# Editing a nanobody against a Bacillales eL8/eL30/eS12/Gadd45 domain protein

Target: MMKSKWTSLLGLATRAGKVISGEELVVREVRSQKAKLVILSNDASANTSKKILDKCSHYHVPVHKVPDRYTLGHAIGKDARVTIAVMDAGFAKSLITLLDES

Starting nanobody (VHH): EVQLVESGGGLVQPGGSLRLSCAASGFDFSLASMSWVRQAPGKGLEWIGRIRLKGSAEYNPSLKSLVTISRDNSKNTLYLQMNSLRAEDTATYYCAKVQYYDPRQYNSLELLGYWGQGTTVTVSS

Modelled complex:
């Protein structure tokens, strides 16, 4: 059984060049309105979480939390990542739907 | 800008029913999970429930038999149906947009980023 549909789709978005990662880059793209969805691990630090959540609230970018940085990192071909942004509206809408169902 | 406007409140007799509405604008309603929250006079906030994008809902167990949450994505409107109302259901009722989607803590008030101004329901003879 496939463990998670959203990690598979995020992998596709990454291969298509539609994902960026890292706190500073995510904040930049949220401010510029190019980020369409932010994914944030539950194990991000309080300071990182507050910064990301505040910026996404201000700029009206949805945020979905996922269990941990290793789940998120592995989905995009990395070891660990606490936050990423999806830069494509189509991928973002599909990911939001899948994450809502998990 | 995100706007949420509740309506349908008022005075109702014990045992009565009431349907509240929440008109949403400024965001893609079909991609947002939504919640209802209430606050009785002099009390803290009480989470009522949340509704997913496709219409399934989770409820506060203490209120589950009294309330039904529904949505009409074509009208950007969230609803709260309340039945068999009691004096203790007197409260201001708020709709809220989920901003932080956490499947492990879907009943947390901290996940709600935008709130309406509320509509008041008074249950009294």
């Amino acid at each position: 059984m496939m463990k998670s549909k959203w990690t598979s789709l995020l992998g596709l978005a990454t291969r298509a060049g539609k994902v960026i990662s890292g706190e500073e880059l995510v904040v930049r793209e949220v401010r510029s309105q190019k980020a369409k969805l932010v994914i944030l691990s539950n194990d991000a630090s309080a300071n990182t979480s507050k910064k990301i959540l505040d910026k996404c609230s201000h700029y009206h970018v949805p945020v979905h939390k996922v269990p941990d940085r290793y789940t998120l990192g592995h989905a995009i071909g990395k070891d660990a990542r606490v936050t990423i942004a999806v830069m494509d509206a189509g991928f973002a809408k599909s990911l939001i739907t899948l994450l809502d169902e998990s | 800008e995100v706007q949420l406007v509740e309506s349908g409140g008022g005075l109702v007799q014990p045992g009565g029913s009431l349907r509240l509405s929440c008109a949403a604008s400024g965001f893609d309603f079909s991609l947002a999970s939504m919640s209802w929250v209430r606050q009785a006079p002099g009390k803290g906030l009480e989470w009522i429930g949340r509704i997913r994008l496709k219409g399934s809902a989770e409820y506060n167990p203490s209120l589950k038999s009294l309330v039904t949450i529904s949505r009409d994505n074509s009208k950007n409107t969230l609803y709260l149906q309340m039945n068999s109302l009691r004096a203790e259901d007197t409260a201001t009722y708020y709709c809220a947009k989920v901003q932080y989607y956490d499947p492990r803590q879907y009943n947390s008030l901290e996940l709600l980023g935008y709130w309406g101004q509320g509509t008041t329901v008074t249950v009294s003879s």

The target is a ribosomal protein eL8/eL30/eS12/Gadd45 domain-containing protein from Bacillales. The binder's CDR3 pairs with the target's V63–K65 strand and rests against the helix carrying target L53 and S57. CDR1 and CDR2 meet another helix at target K93, I96 and D100. Numbering is sequential along each chain, not Kabat or IMGT.

Every structure and binding effect here is computed rather than measured. Each variant is compared with the template, meaning the best design so far.

## CDR3 by the strand, CDR2 by the helix

The predicted effect of D102K on binding is strongly negative. Binder D102 lies against target K65, whereas the lysine variant cannot be placed reliably. Putting a positive charge beside that lysine probably turns attraction into repulsion.

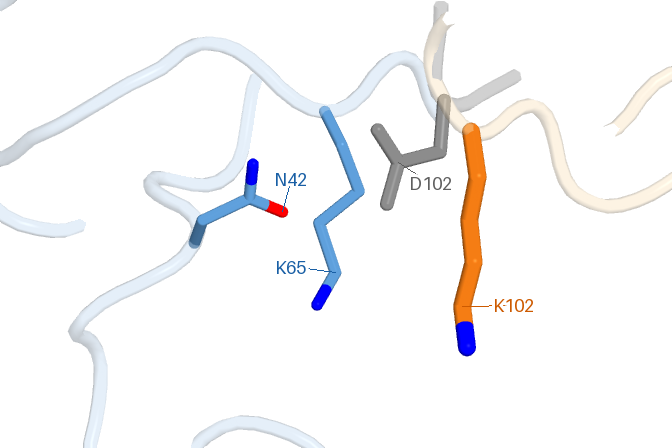
D102K near target N42 and K65, with the old side chain gray, the new one orange and target residues blue. Here and below, any dashes link polar atoms that lie close in one sampled model; some don't hold up in repeat predictions, and the text doesn't count them.

Summary for R52K: a predicted setback. Lysine still contacts target D100, and binder R50 gains a salt bridge to it. Since the charge is preserved, arginine's longer reach or broad guanidinium group may be what matters.

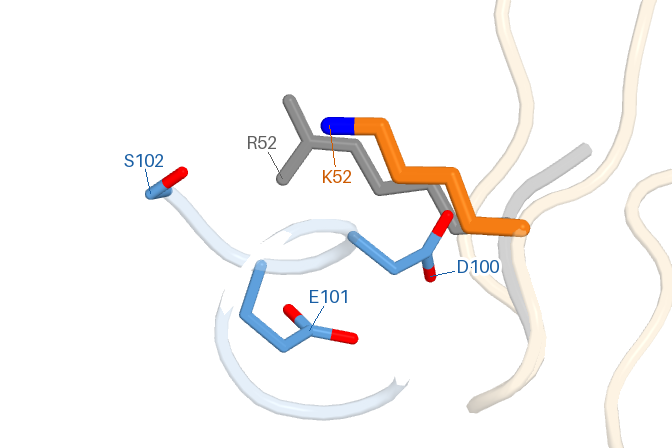
R52K with target D100, E101 and S102.

For R50Y, the direction of predicted binding is downward. Arginine only grazes target D100, and tyrosine holds no lasting contact. Binder S33 gains a hydrogen bond to that aspartate, but binder Q99 loses its bond to the target V61 backbone. That loss or the missing charge could be responsible.

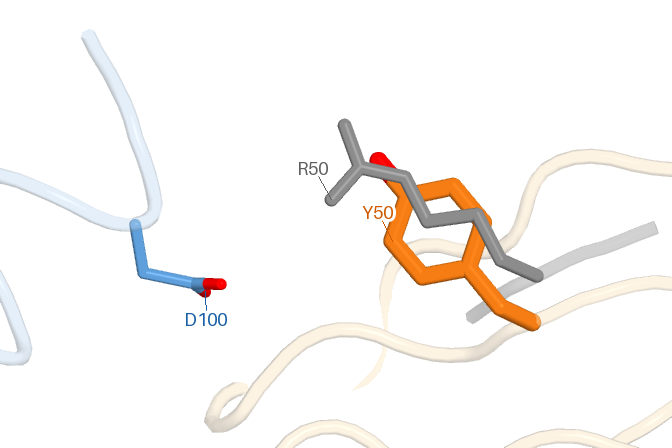
R50Y with target D100.

With Q105N, the binder is expected to bind much as before. Neither amide engages the target steadily. Binder L31 loses contact with target I96, and binder Y114 its hydrogen bond to the target S57 backbone, at no evident cost. The starting design remains the template.

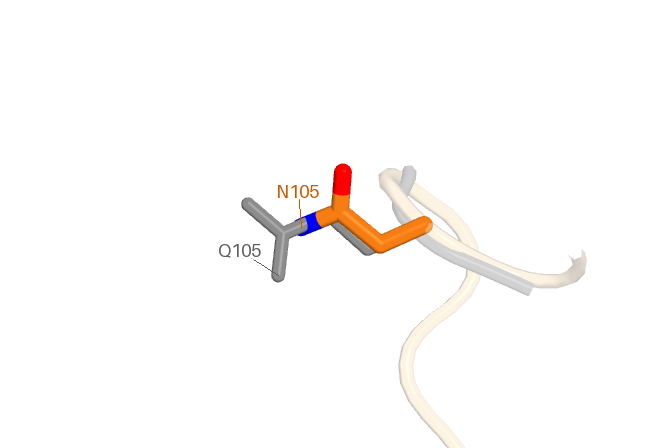
Q105N, with no target residue close enough to draw.

The computed effect of R52M is sharply negative. Arginine's contact with target D100 gives way to an uncertain binding mode. Methionine is long and flexible but uncharged, suggesting that length alone is insufficient beside this carboxylate.

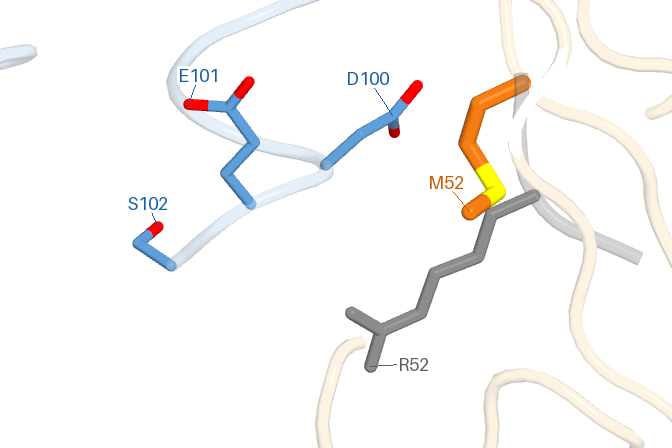
R52M with target D100, E101 and S102.

Summary for R52N: a large predicted setback. The model no longer settles on a complex. Asparagine can donate hydrogen bonds, but presumably lacks the reach and charge that suit arginine to target D100.

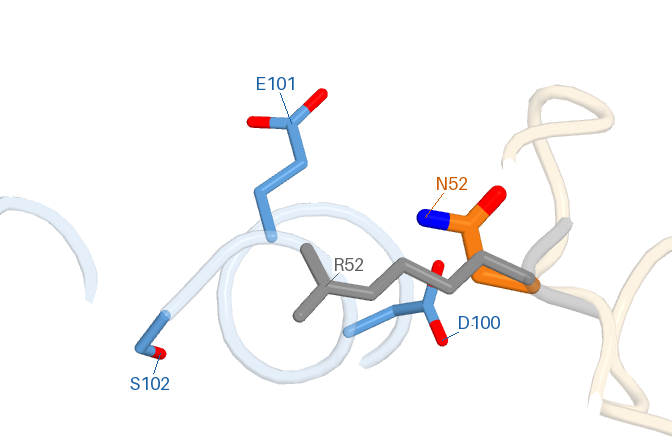
R52N laid onto the template's pose, with target D100, E101 and S102.

For R50W, predicted binding heads steeply downward. Although the arginine merely brushes target D100, replacing it leaves no dependable pose. Both aromatics tried here remove a positive charge, and the larger tryptophan may also crowd neighbouring binder residues.

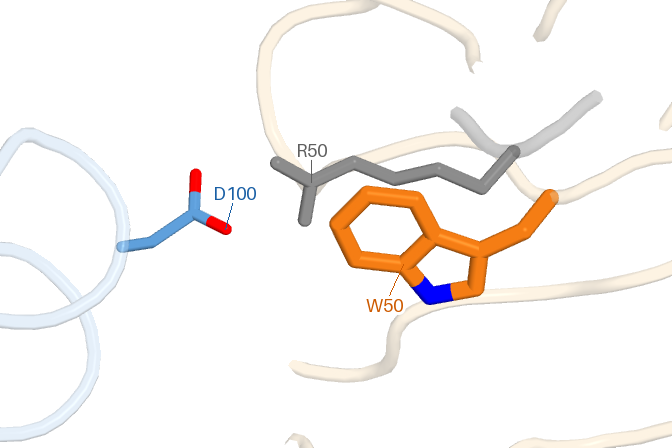
R50W with target D100.

## The CDR3 core and the flanking loops

With Y100F, the binder is predicted to hold the target more avidly. The ring keeps its contacts with target L53 and V63 and adds target S57, while binder L31 slips off target I96. Dropping the hydroxyl plausibly suits this largely nonpolar patch. This variant becomes the template.

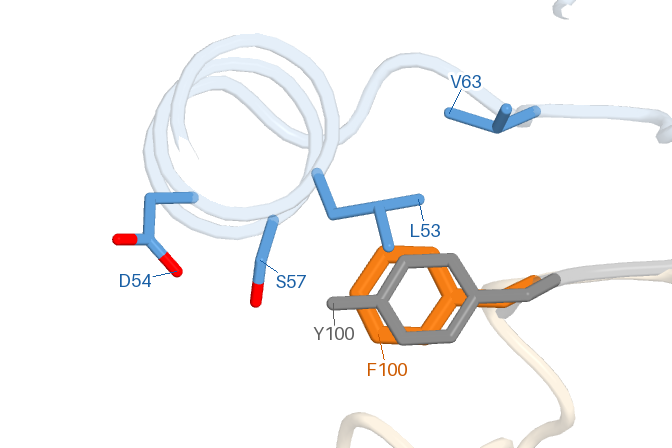
Y100F with target L53, D54, S57 and V63.

The predicted effect of R52N on this new template is again strongly negative. The arginine rests on target D100, while the asparagine variant has no trustworthy placement. Binder F100 apparently cannot compensate.

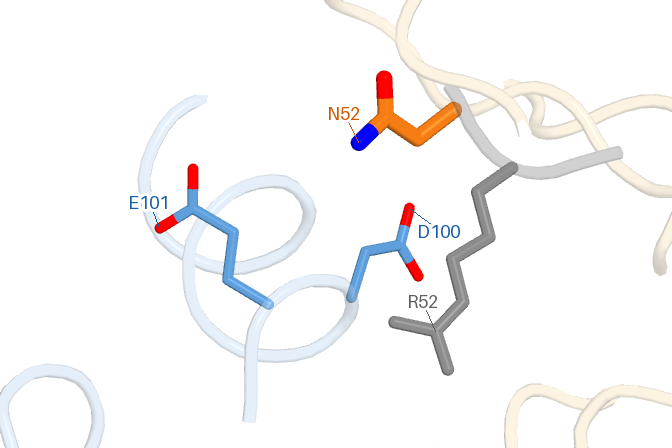
R52N with target D100 and E101.

Summary for Q99L: a modelled setback. In the template, glutamine's side chain hydrogen-bonds to the backbone of target C56 and V61. Leucine retains the contact with target S57 and the main-chain pairing with target V63, but cannot make those side-chain bonds, which likely explains the drop.

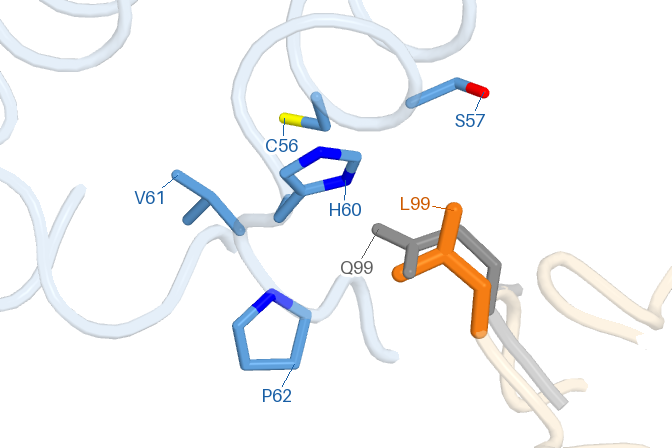
Q99L with target C56, S57, H60, V61 and P62.

For L31D, computed binding moves far downward. Leucine leans on target K93, and with aspartate no convincing complex emerges. An acid beside lysine sounds attractive, but the useful contact may be with lysine's hydrocarbon stem.

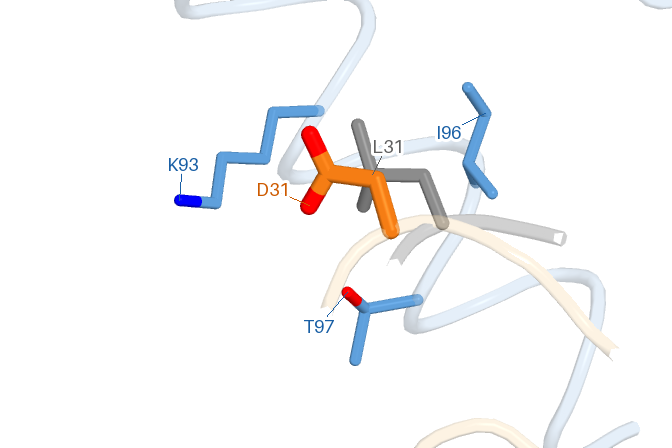
L31D with target K93, I96 and T97.

With Q99F, the binder is expected to bind less avidly. The ring touches target L53, C56, S57 and V63, the main-chain pairing survives, and binder F100 reaches target K65. As with leucine, however, the bonds to the target C56 and V61 backbone disappear. Extra packing seems a poor substitute for them.

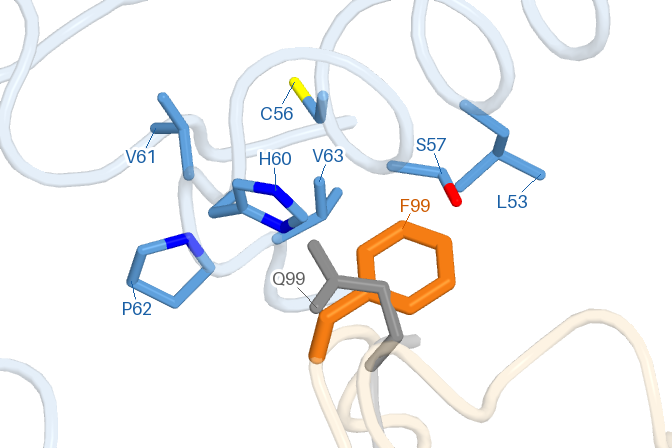
Q99F with target L53, C56, S57, H60, V61, P62 and V63.

The predicted effect of the binder edit L53F is strongly negative. Leucine sits against target D100 and hydrogen-bonds to it through its own backbone, whereas the variant's pose is unresolved. The ring may be too bulky for that close approach.

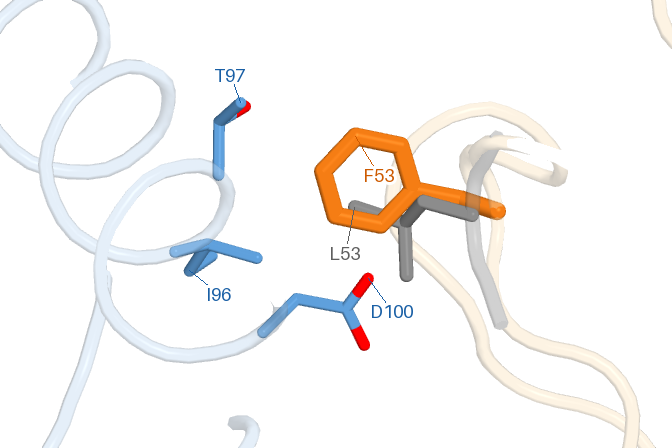
Binder L53F laid onto the template's pose, with target I96, T97 and D100.

## Around target K65 and the neighbouring helices

Summary for P103D: a predicted improvement. Proline skims target K65, aspartate skims target S102, and binder L31 regains target I96. These light contacts don't clearly explain the gain, though a freer backbone or extra negative charge near target K65 might contribute. The template now carries Y100F and P103D.

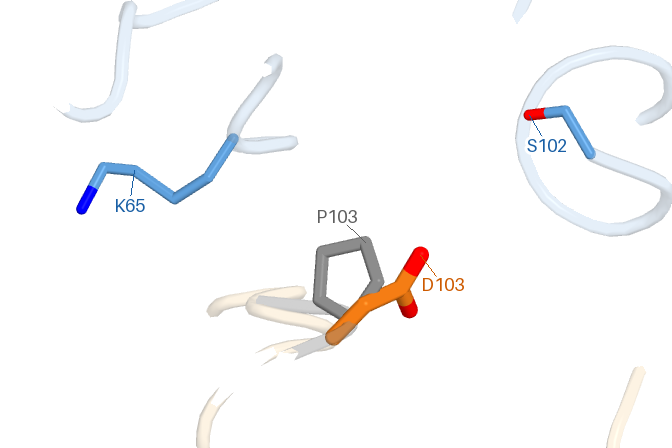
P103D with target K65 and S102.

For the reversion F100Y, the predicted direction is downward. Tyrosine keeps target L53 and V63 but loses target S57, which binder Q99 now touches. Phenylalanine is thus preferred in both backgrounds, supporting the idea that the hydroxyl fits poorly.

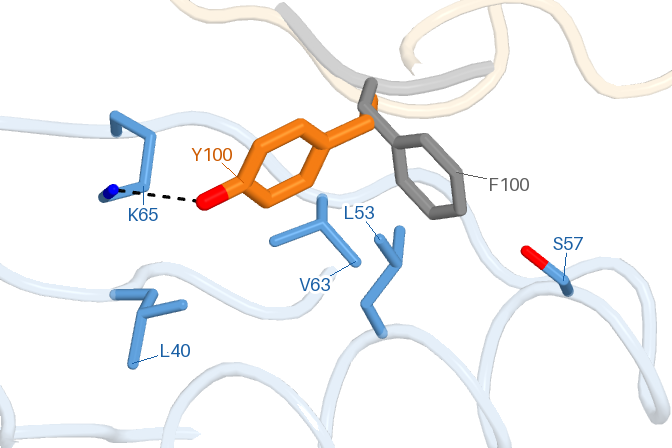
F100Y with target L40, L53, S57, V63 and K65.

With L53I in CDR2, the binder is modelled as binding less avidly. Isoleucine preserves both the packing and the backbone hydrogen bond with target D100, and even adds target T97. The contacts don't explain the decline; branching next to the backbone may strain the loop.

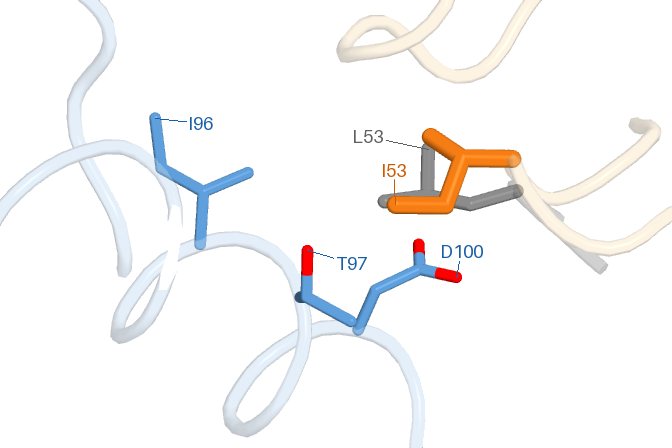
Binder L53I with target I96, T97 and D100.

The computed effect of Y101H is negative. Histidine keeps the main-chain pairing with target V63 and K65 and the packing against target H64, adding hydrogen bonds to that histidine and the target V63 backbone. Perhaps tyrosine's larger ring is worth more than polar bonds that must compete with water.

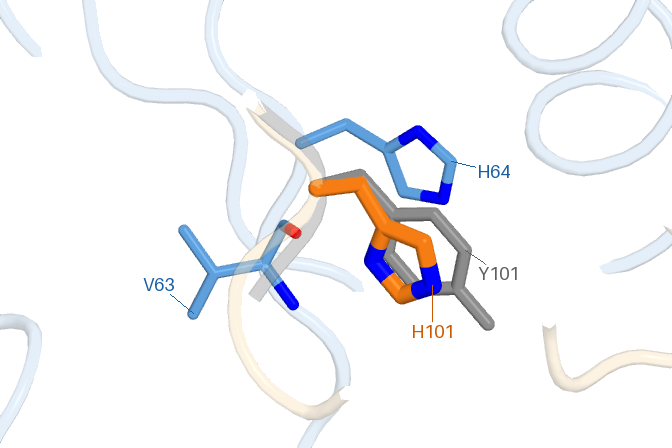
Y101H with target V63 and H64.

Summary for L31K: a large predicted setback. Leucine nestles against target K93 and I96, while the lysine variant finds no reliable placement. Repulsion from target K93 is possible, but aspartate also fares badly here, so lost hydrophobic contact is the simpler inference.

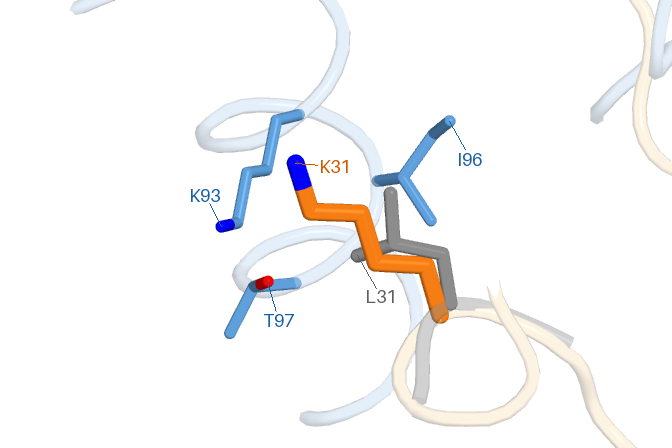
L31K laid onto the template's pose, with target K93, I96 and T97.

## The whole interface

The best design carries Y100F and P103D. It is predicted to be far better than the start, with a confidently modelled interface.

Final sequence: EVQLVESGGGLVQPGGSLRLSCAASGFDFSLASMSWVRQAPGKGLEWIGRIRLKGSAEYNPSLKSLVTISRDNSKNTLYLQMNSLRAEDTATYYCAKVQFYDDRQYNSLELLGYWGQGTTVTVSS

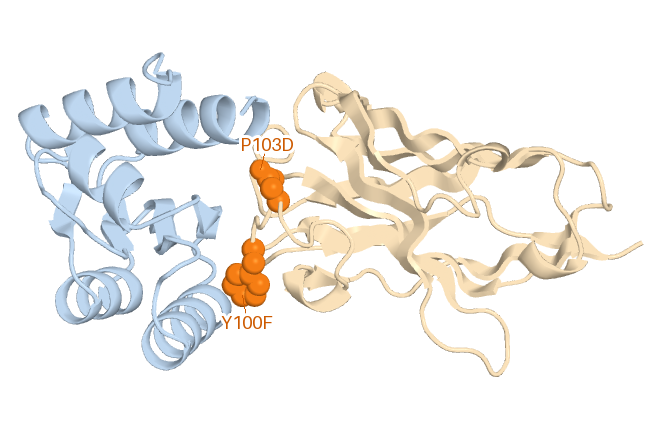
The final complex, with the target pale blue, the binder pale orange and the side chains changed by Y100F and P103D as orange spheres.

The predictions favor a CDR3 whose backbone pairs with target V63 and K65. Along it, they prefer glutamine at binder 99 to bond with the target backbone, phenylalanine at 100 to cover target L53, S57 and V63, and tyrosine at 101 against target H64. Aspartate is favored at binder 102, where it forms a salt bridge with target K65, and at 103, for less clear reasons. Binder R104 and Y114 hydrogen-bond to target N42 and H60 respectively, but alternatives there are untested.

Around target D100, the predictions favor arginine at binder 50 and 52 and leucine at binder 53. Leucine at binder 31 suits target K93 and I96.

In the binder, they disfavor either charge at 31, aromatics at 50, shorter or neutral side chains at 52, a ring or β-branch at 53, and lysine at 102. They also argue against trading the amide at 99 for a hydrophobic side chain, even one that touches more of the target.